Changing a minibinder against a bacterial DUF1972 domain-containing protein

Target, a DUF1972 domain-containing protein: MKQSVYIIGSKGIPAKYGGFETFVEKLTEYQKDSNIQYYVACMRENSAKSGITDDQFEHNGAICFNIDVPNIGPARAIAYDIAAVNKAIELAKKNKDEAPIFYVLACRIGPFISGLKKKFVQSEAVCW

Starting binder: GININIFYDKKTKTTYTIYIDEETGEVLRLVKKTEKEDGDVEVEVPKERHHQVINEMLLELGKNN

Here is the predicted structure of the unmutated complex.
Amino acid sequence: MKQSVYIIGSKGIPAKYGGFETFVEKLTEYQKDSNIQYYVACMRENSAKSGITDDQFEHNGAICFNIDVPNIGPARAIAYDIAAVNKAIELAKKNKDEAPIFYVLACRIGPFISGLKKKFVQSEAVCW
Amino acid sequence: GININIFYDKKTKTTYTIYIDEETGEVLRLVKKTEKEDGDVEVEVPKERHHQVINEMLLELGKNN
């Protein structure tokens, strides 16, 4: 059974620009032994830049899922990450994942998701 | 700047610290620190093994956490 890993905090893959996007692109490309199933949250508008309109698609063996976020100004990135976490939890339940790992790349929602550490394995992010 | 991602594997008492360049996405450092009875053991992962070790870490975390 593959280990599910939900990646939150990038704008998604295929990577166009951005450090987090490039990191995720390389991480998913490098998974040669394939005992990991990556799920990558994507902004729908970012996926559209690659001509992708489906709600879910595959890239580098990862299951990519698009998130719609209204343009609400400066808080948009936070809203996107929260929506992506909520969708990832929904997907984990649908897939009957018993031990999903949440890889949260950015620190911007750390306070909002600190409770997940008690239920799930997750990363911590520190901004310098 | 630098983004730091931290994972803790409670079964092996190992902390993984991943340093990522926010502009390029390059993994700059990966440090494993394991707590042992006689003191902590810290290992700097060679650059060519960074992505391999991240994948191995994720698999190990899933088994025991």

All structures and binding changes here are a computational model's predictions, not measurements.

1. What happens with Val27Ser/Gln52Arg/Leu61His, when the binder's loop residue Val27 rests on target Phe23 and its helix residues Gln52 and Leu61 meet target Tyr30 and Val121? The candidate ranks worse, so the starting binder remains the baseline. Ser27 only grazes target Phe23, Arg52 finds no lasting partner, and His61 shifts to target Ile101, while binder Leu58 loses target Ile36 and Ile101. Poorer hydrophobic packing is the likely cost.

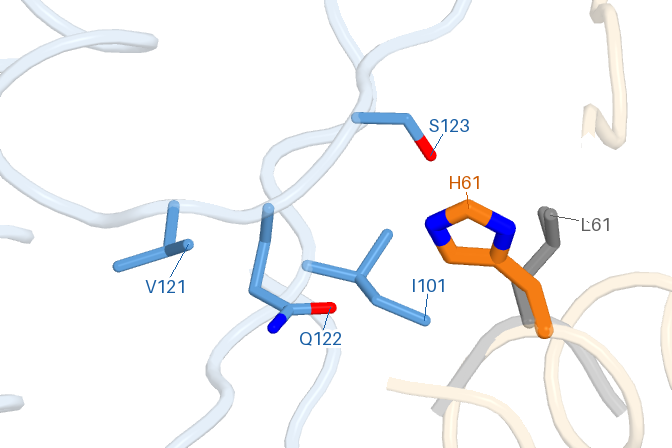
Leu61His, with the old side chain in gray, the new one in orange, and target Ile101, Val121, Gln122 and Ser123 in blue. Throughout, dashed lines are the polar contacts of just the one model drawn; some don't hold up in repeat predictions, and the text doesn't count them.

2. How does Asn5Tyr fare in the binder's first strand, where Asn5 lies against target Tyr103 and hydrogen-bonds to it and to the target's Leu105 backbone? It is predicted to diminish binding greatly. The binder cannot be placed reliably, so its new contacts are unknown. The site may need a small amide's particular hydrogen bonds.

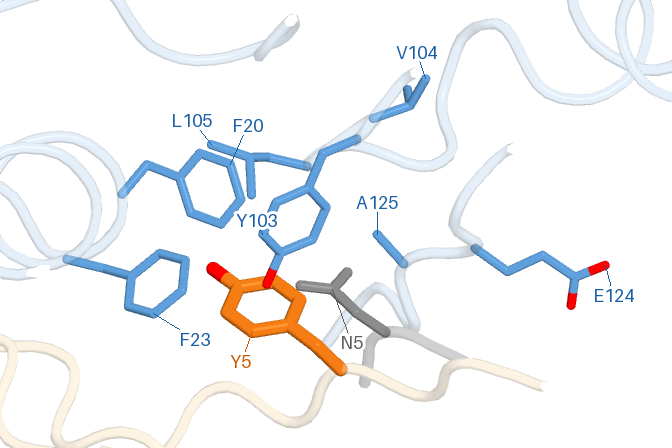
Asn5Tyr beside target Tyr103, Val104 and Leu105.

3. What does Leu58Phe do in the binder's helix, where leucine sits among target Val5, Ile36, Tyr38 and Ile101? It ranks better and becomes the baseline. Phe58 keeps those neighbors and also reaches target Tyr103, suggesting that the larger side chain fills this hydrophobic patch on the target's strands more completely.

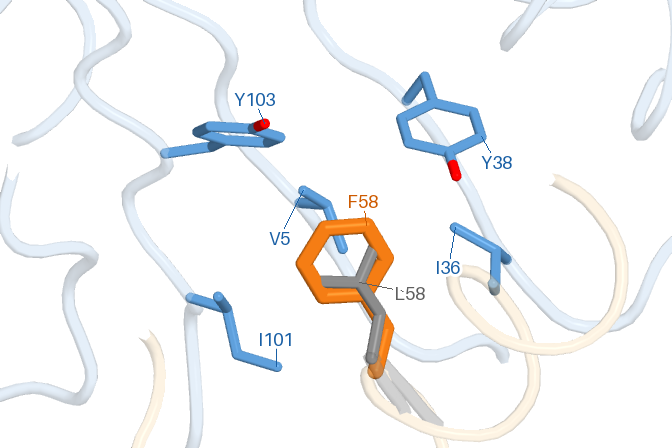
Leu58Phe among target Val5, Ile36, Tyr38, Ile101 and Tyr103.

4. What comes of Phe7Ala, replacing a first-strand ring that lies against target Tyr103, Gln122 and Ser123? This change is predicted to diminish binding. Ala7 merely brushes target Gln122, and binder Asn5 loses its hydrogen bond to target Leu105. The ring probably both covers surface and steadies the strand.

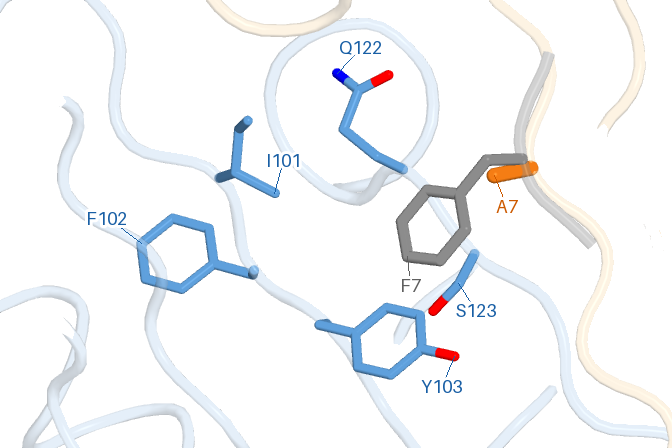
Phe7Ala near target Tyr103, Gln122 and Ser123.

5. How does Ile2Ser/Phe7Ser/Asn55Tyr compare, given that strand residue Ile2 skims target Val126 and Trp128, Phe7 covers the patch by target Tyr103, and helix residue Asn55 touches target Gln31 and Ile36 and hydrogen-bonds to target Tyr38? It ranks worse. The serines make little contact, and Tyr55 trades the Tyr38 bond for one to the target's Asn35 backbone, leaning on target Tyr30 and Ile36. Binder Asn3 and Asn5 both lose their bonds to target Leu105, so a loosened strand may contribute.

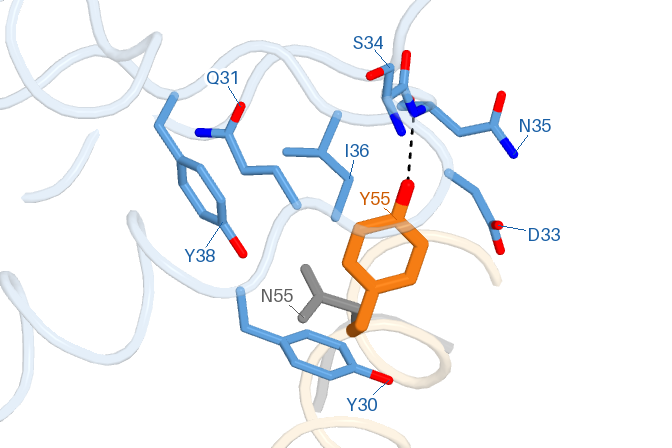
Asn55Tyr with target Tyr30, Asn35, Ile36 and Tyr38.

6. What about Phe58Asn, at the helix position that spans target Val5, Ile36, Tyr38, Ile101 and Tyr103? The candidate ranks worse. Of those partners, Asn58 retains only Val5, although binder Ile18 now meets target Tyr103. A short polar amide seems a poor match for this broad, greasy surface.

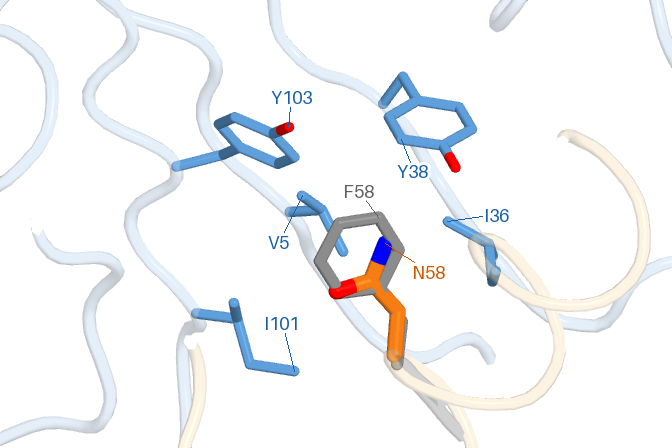
Phe58Asn facing target Val5, Ile36, Tyr38, Ile101 and Tyr103.

7. Where does Asn5Trp/Thr24Gln/His51Phe land, with Asn5 bonded to target Tyr103 and Leu105, loop residue Thr24 grazing target Gly19 and Thr22, and helix residue His51 against target Lys26, Leu27 and Tyr30? It ranks far worse. Trp5 spreads over target Phe20, Tyr103, Leu105, Ala125 and Cys127, Gln24 stays peripheral, and Phe51 adds target Phe23. However, the Asn5 hydrogen bonds vanish, as does binder Asn3's bond to target Leu105. Extra packing apparently cannot replace them.

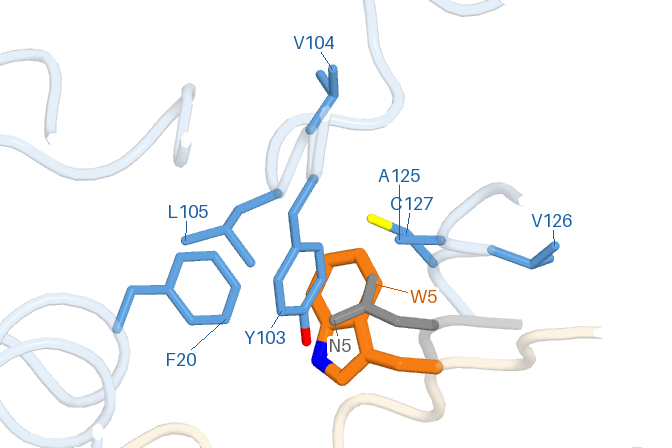
Asn5Trp amid target Phe20, Tyr103, Leu105, Ala125 and Cys127.

8. What follows from Phe58Met, which puts a flexible chain where the ring meets target Val5, Ile36, Tyr38, Ile101 and Tyr103? Predicted binding is about the same, and the baseline keeps Phe58. Met58 lets go of target Tyr38 but holds the rest, including Tyr103. Hydrophobic reach therefore seems more important here than aromaticity.

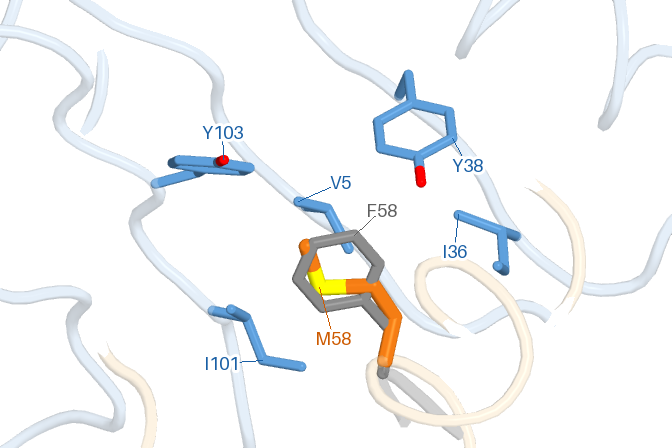
Phe58Met with target Val5, Ile36, Tyr38, Ile101 and Tyr103.

9. How does Gly25Ile/Gln52Tyr/Phe58Val perform, when loop residue Gly25 skims target Gly19, Thr22 and Phe23, Gln52 rests on target Tyr30, and Phe58 fills the hydrophobic patch? It is predicted to diminish binding sharply. Ile25 settles on target Thr22, but Tyr52 has no stable contact and Val58 reaches only target Val5 and Ile36. An underfilled patch is a plausible cause, though the other changes may share responsibility.

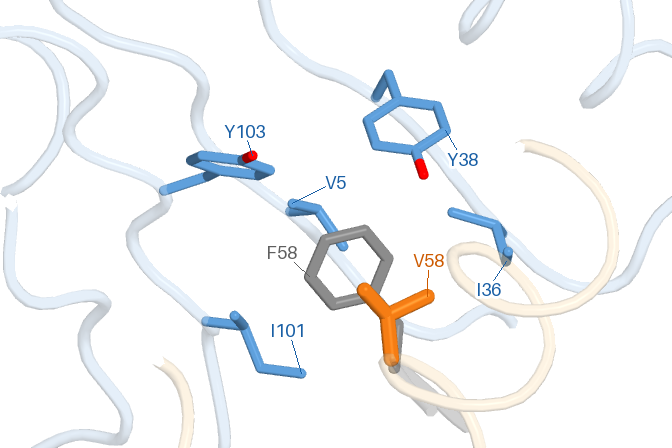
Phe58Val opposite target Val5, Ile36, Tyr38, Ile101 and Tyr103.

10. What results from Ile4Arg/Glu23Gln/His51Phe, where strand residue Ile4 pairs backbones with target Val126, loop residue Glu23 brushes target Gly18 and Gly19, and His51 meets target Lys26, Leu27 and Tyr30? The combination is predicted to boost binding and becomes the baseline. Arg4 keeps the pairing and now also rests against Val126, Gln23 remains marginal, and Phe51 adds target Phe23. Arginine's long stem and the more hydrophobic ring could each help, but neither is tested alone.

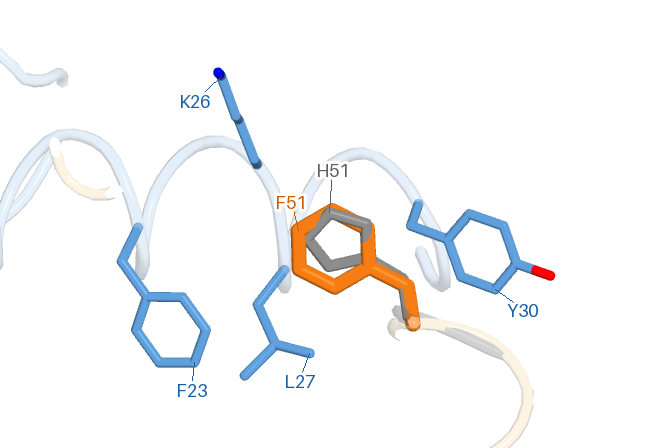
His51Phe beside target Phe23, Lys26, Leu27 and Tyr30.

11. What is the effect of Arg4Ser/Phe7Leu/Gly62Ala, with Arg4 on target Val126, Phe7 on target Tyr103, Gln122 and Ser123, and helix residue Gly62 just touching target Gln3, Ala99 and Ile101? It ranks worse. Ser4 adds hydrogen bonds to target Val126 and Trp128, and Ala62 meets target Gln3, but the packing on Val126 goes and Leu7 misses target Gln122. Those losses may outweigh the gains.

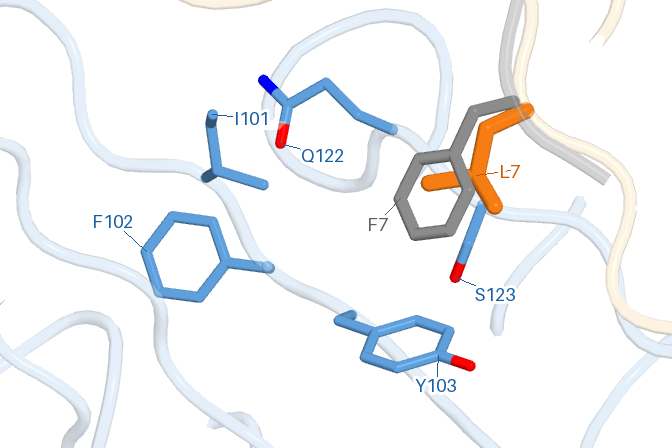
Phe7Leu alongside target Tyr103, Gln122 and Ser123.

12. How does Phe7Met alone fare at the strand position covering target Tyr103, Gln122 and Ser123? It is predicted to diminish binding. Met7 only skims target Ile101 and Tyr103, and binder Asn5 loses its bond to target Leu105. Unlike binder position 58, this site appears to prefer a flat, rigid ring.

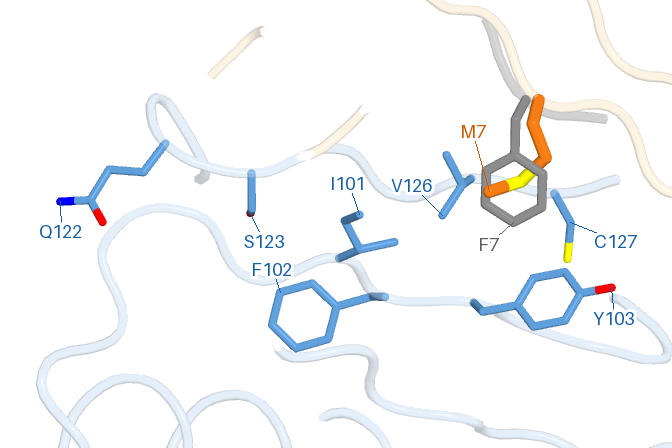
Phe7Met near target Ile101, Tyr103, Gln122 and Ser123.

13. What does Asn3Thr/Arg4Asp/Ile54Leu bring, when strand residue Asn3 touches target Phe20 and bonds to target Leu105, Arg4 pairs with target Val126, and helix residue Ile54 grazes target Phe23 and Leu27? The ranking is roughly unchanged, so the baseline stays. Thr3 loses the bond but touches target Phe20 and Cys127, Asp4 keeps the pairing and bonds to target Trp128, and Leu54 rests on target Phe23. Gains may offset losses, and a positive charge at position 4 looks unnecessary.

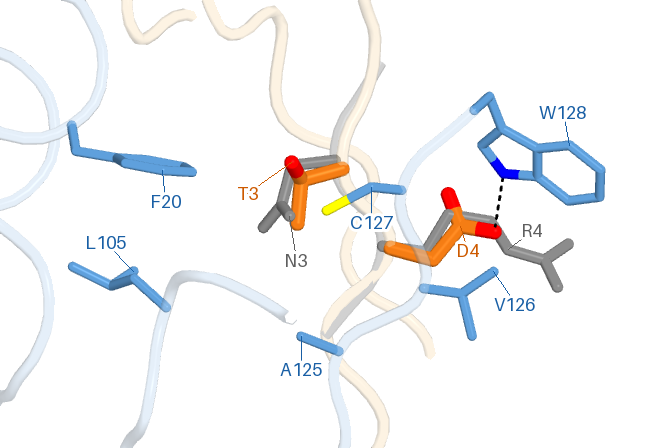
Asn3Thr/Arg4Asp with target Phe20, Leu105, Val126, Cys127 and Trp128.

14. What happens with Glu22Ile, in a binder loop that lightly touches target Gly19 and Phe20? It ranks about level with the baseline and is not kept. Ile22 forms a backbone hydrogen bond with target Gly19, a contact that seems to add little.

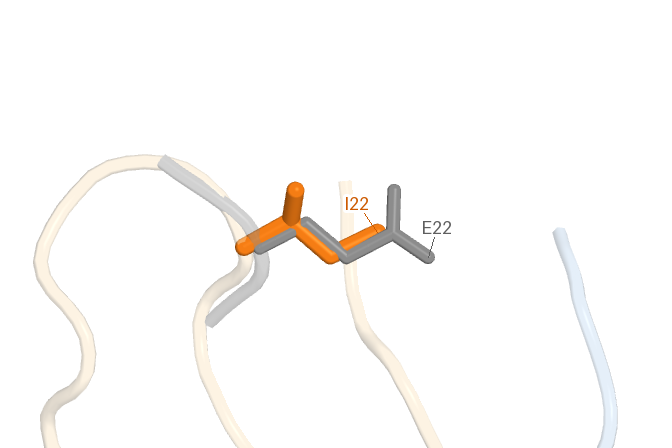
Glu22Ile, with no target residue near enough to draw.

15. How does Asn5Ile/Gln52Leu/Asn55Ile compare, replacing amides that bond to target Tyr103 and Leu105, rest on target Tyr30, and bond to target Tyr38, respectively? The candidate ranks far worse. Ile5 touches target Tyr103, Leu105 and Ala125, Leu52 grazes target Tyr30, and Ile55 meets target Tyr30, Ser34 and Ile36. Neither isoleucine side chain can hydrogen-bond, and binder Asn3 also loses its bond, so missing polar anchors probably explain the drop.

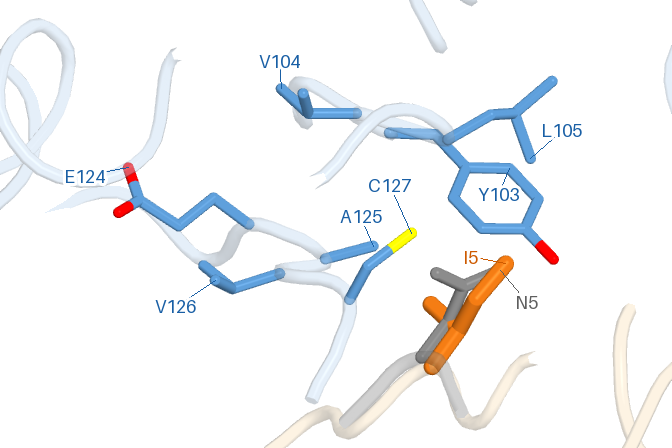
Asn5Ile beside target Tyr103, Leu105 and Ala125.

16. What comes of Thr24His/Asn55Lys/Gly62Tyr, with Thr24 near target Gly19 and Thr22, Asn55 on target Ile36 and bonded to target Tyr38, and Gly62 skimming target Gln3, Ala99 and Ile101? It is predicted to diminish binding greatly. No dependable arrangement of the complex emerges, so contacts cannot explain the result. The larger helix side chains might crowd the target.

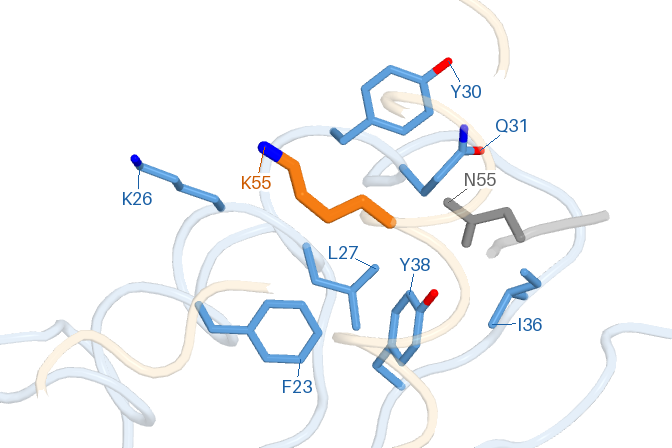
Asn55Lys, overlaid on the baseline's pose, with target Tyr30, Gln31, Ile36 and Tyr38.

17. What does Asp21Ala do in the binder's second strand, where aspartate just brushes target Gly19? Predicted binding holds about steady, and the baseline is retained. Ala21 has no persistent contact, suggesting that this side chain contributes little to the interface.

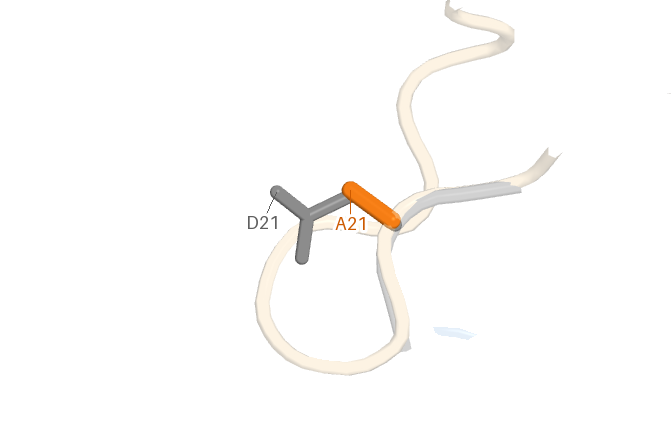
Asp21Ala, without any target residue close enough to show.

18. Where does Asn3His/Ile20Val/Leu59Ile land, with Asn3 on target Phe20 and bonded to target Leu105, second-strand Ile20 on target Phe23, and helix residue Leu59 on target Asn35 and Ile36? It ranks worse. All those contacts survive, His3 also rests on Leu105, and binder Asn5 and Glu22 gain bonds to the target's backbone. The contacts do not account for the decline.

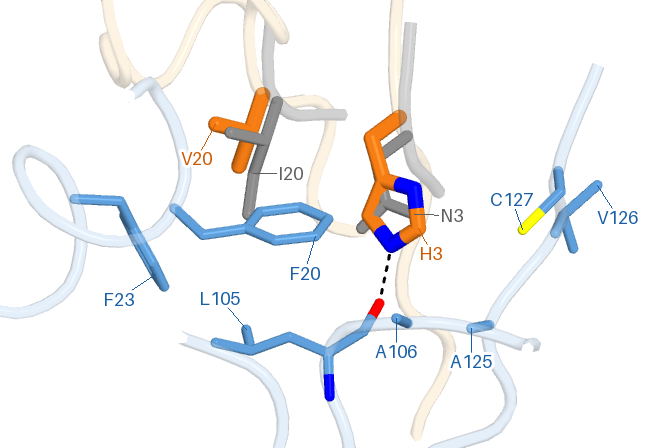
Asn3His/Ile20Val with target Phe20, Phe23 and Leu105.

19. How does Asn5Asp/Phe51Tyr/Leu61Pro fare, when Asn5 bonds to target Tyr103 and Leu105, Phe51 lies on target Phe23, Lys26, Leu27 and Tyr30, and Leu61 touches target Val121? It ranks far worse. Tyr51 keeps the same neighbors, but Asp5 loses Leu105, Pro61 disengages, and binder Arg4 and Ile6 no longer pair with target Val126 and Glu124. Aspartate lacks the amide's hydrogen-bond donor and proline tends to break helices, so either could unsettle the interface.

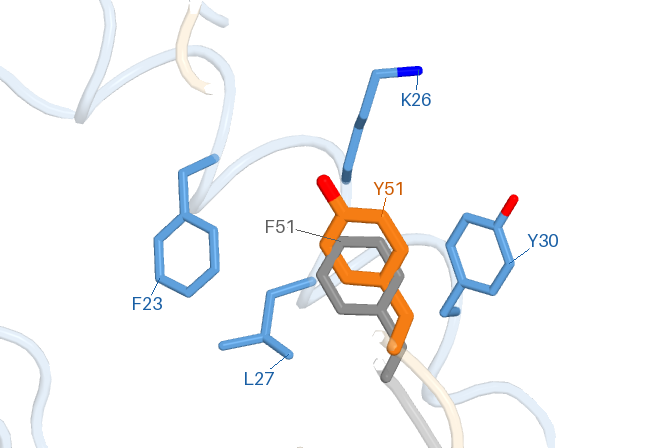
Phe51Tyr against target Phe23, Lys26, Leu27 and Tyr30.

The best-ranked design is candidate 10, which carries Ile4Arg/Glu23Gln/His51Phe/Leu58Phe, ranks better than the start and has a confidently predicted interface: GINRNIFYDKKTKTTYTIYIDEQTGEVLRLVKKTEKEDGDVEVEVPKERHFQVINEMFLELGKNN

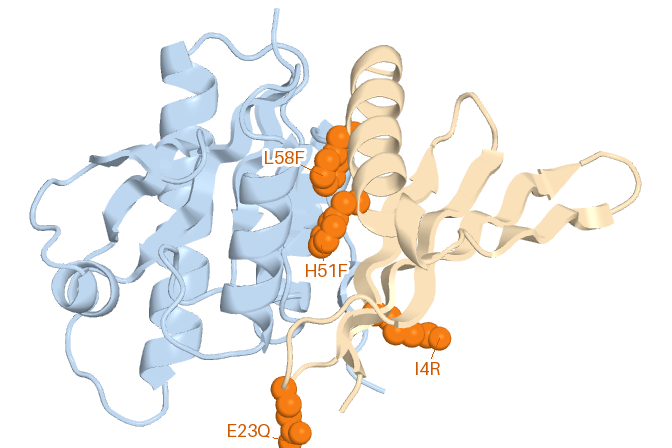
The whole final complex, with the target pale blue, the binder pale orange and the side chains of Ile4Arg/Glu23Gln/His51Phe/Leu58Phe as orange spheres.

The predictions favor a binder that pairs a strand with the target and lays a helix across its hydrophobic surface. On the strand, binder positions 4 and 6 pair backbones with target Val126 and Glu124, and the side chain at 4 appears fairly free to vary. Position 5 does best as asparagine, bonded to target Tyr103 and Leu105, and position 7 as phenylalanine.

On the helix, the clearest preference is a large hydrophobic side chain at binder position 58, phenylalanine or methionine, that reaches target Tyr103. Combined changes lend less certain support to binder Phe51 against the target's helix, Asn55 bonded to target Tyr38, Gln52 on target Tyr30, Leu61 on target Val121 and, outside the helix, Ile20 and Val27 on target Phe23.

The predictions argue against trading the Asn5 hydrogen bonds for bulk, removing the ring at position 7, placing short or polar residues at 58 and, more tentatively, putting proline in the helix. Changes at peripheral binder positions 21 and 22 make little predicted difference.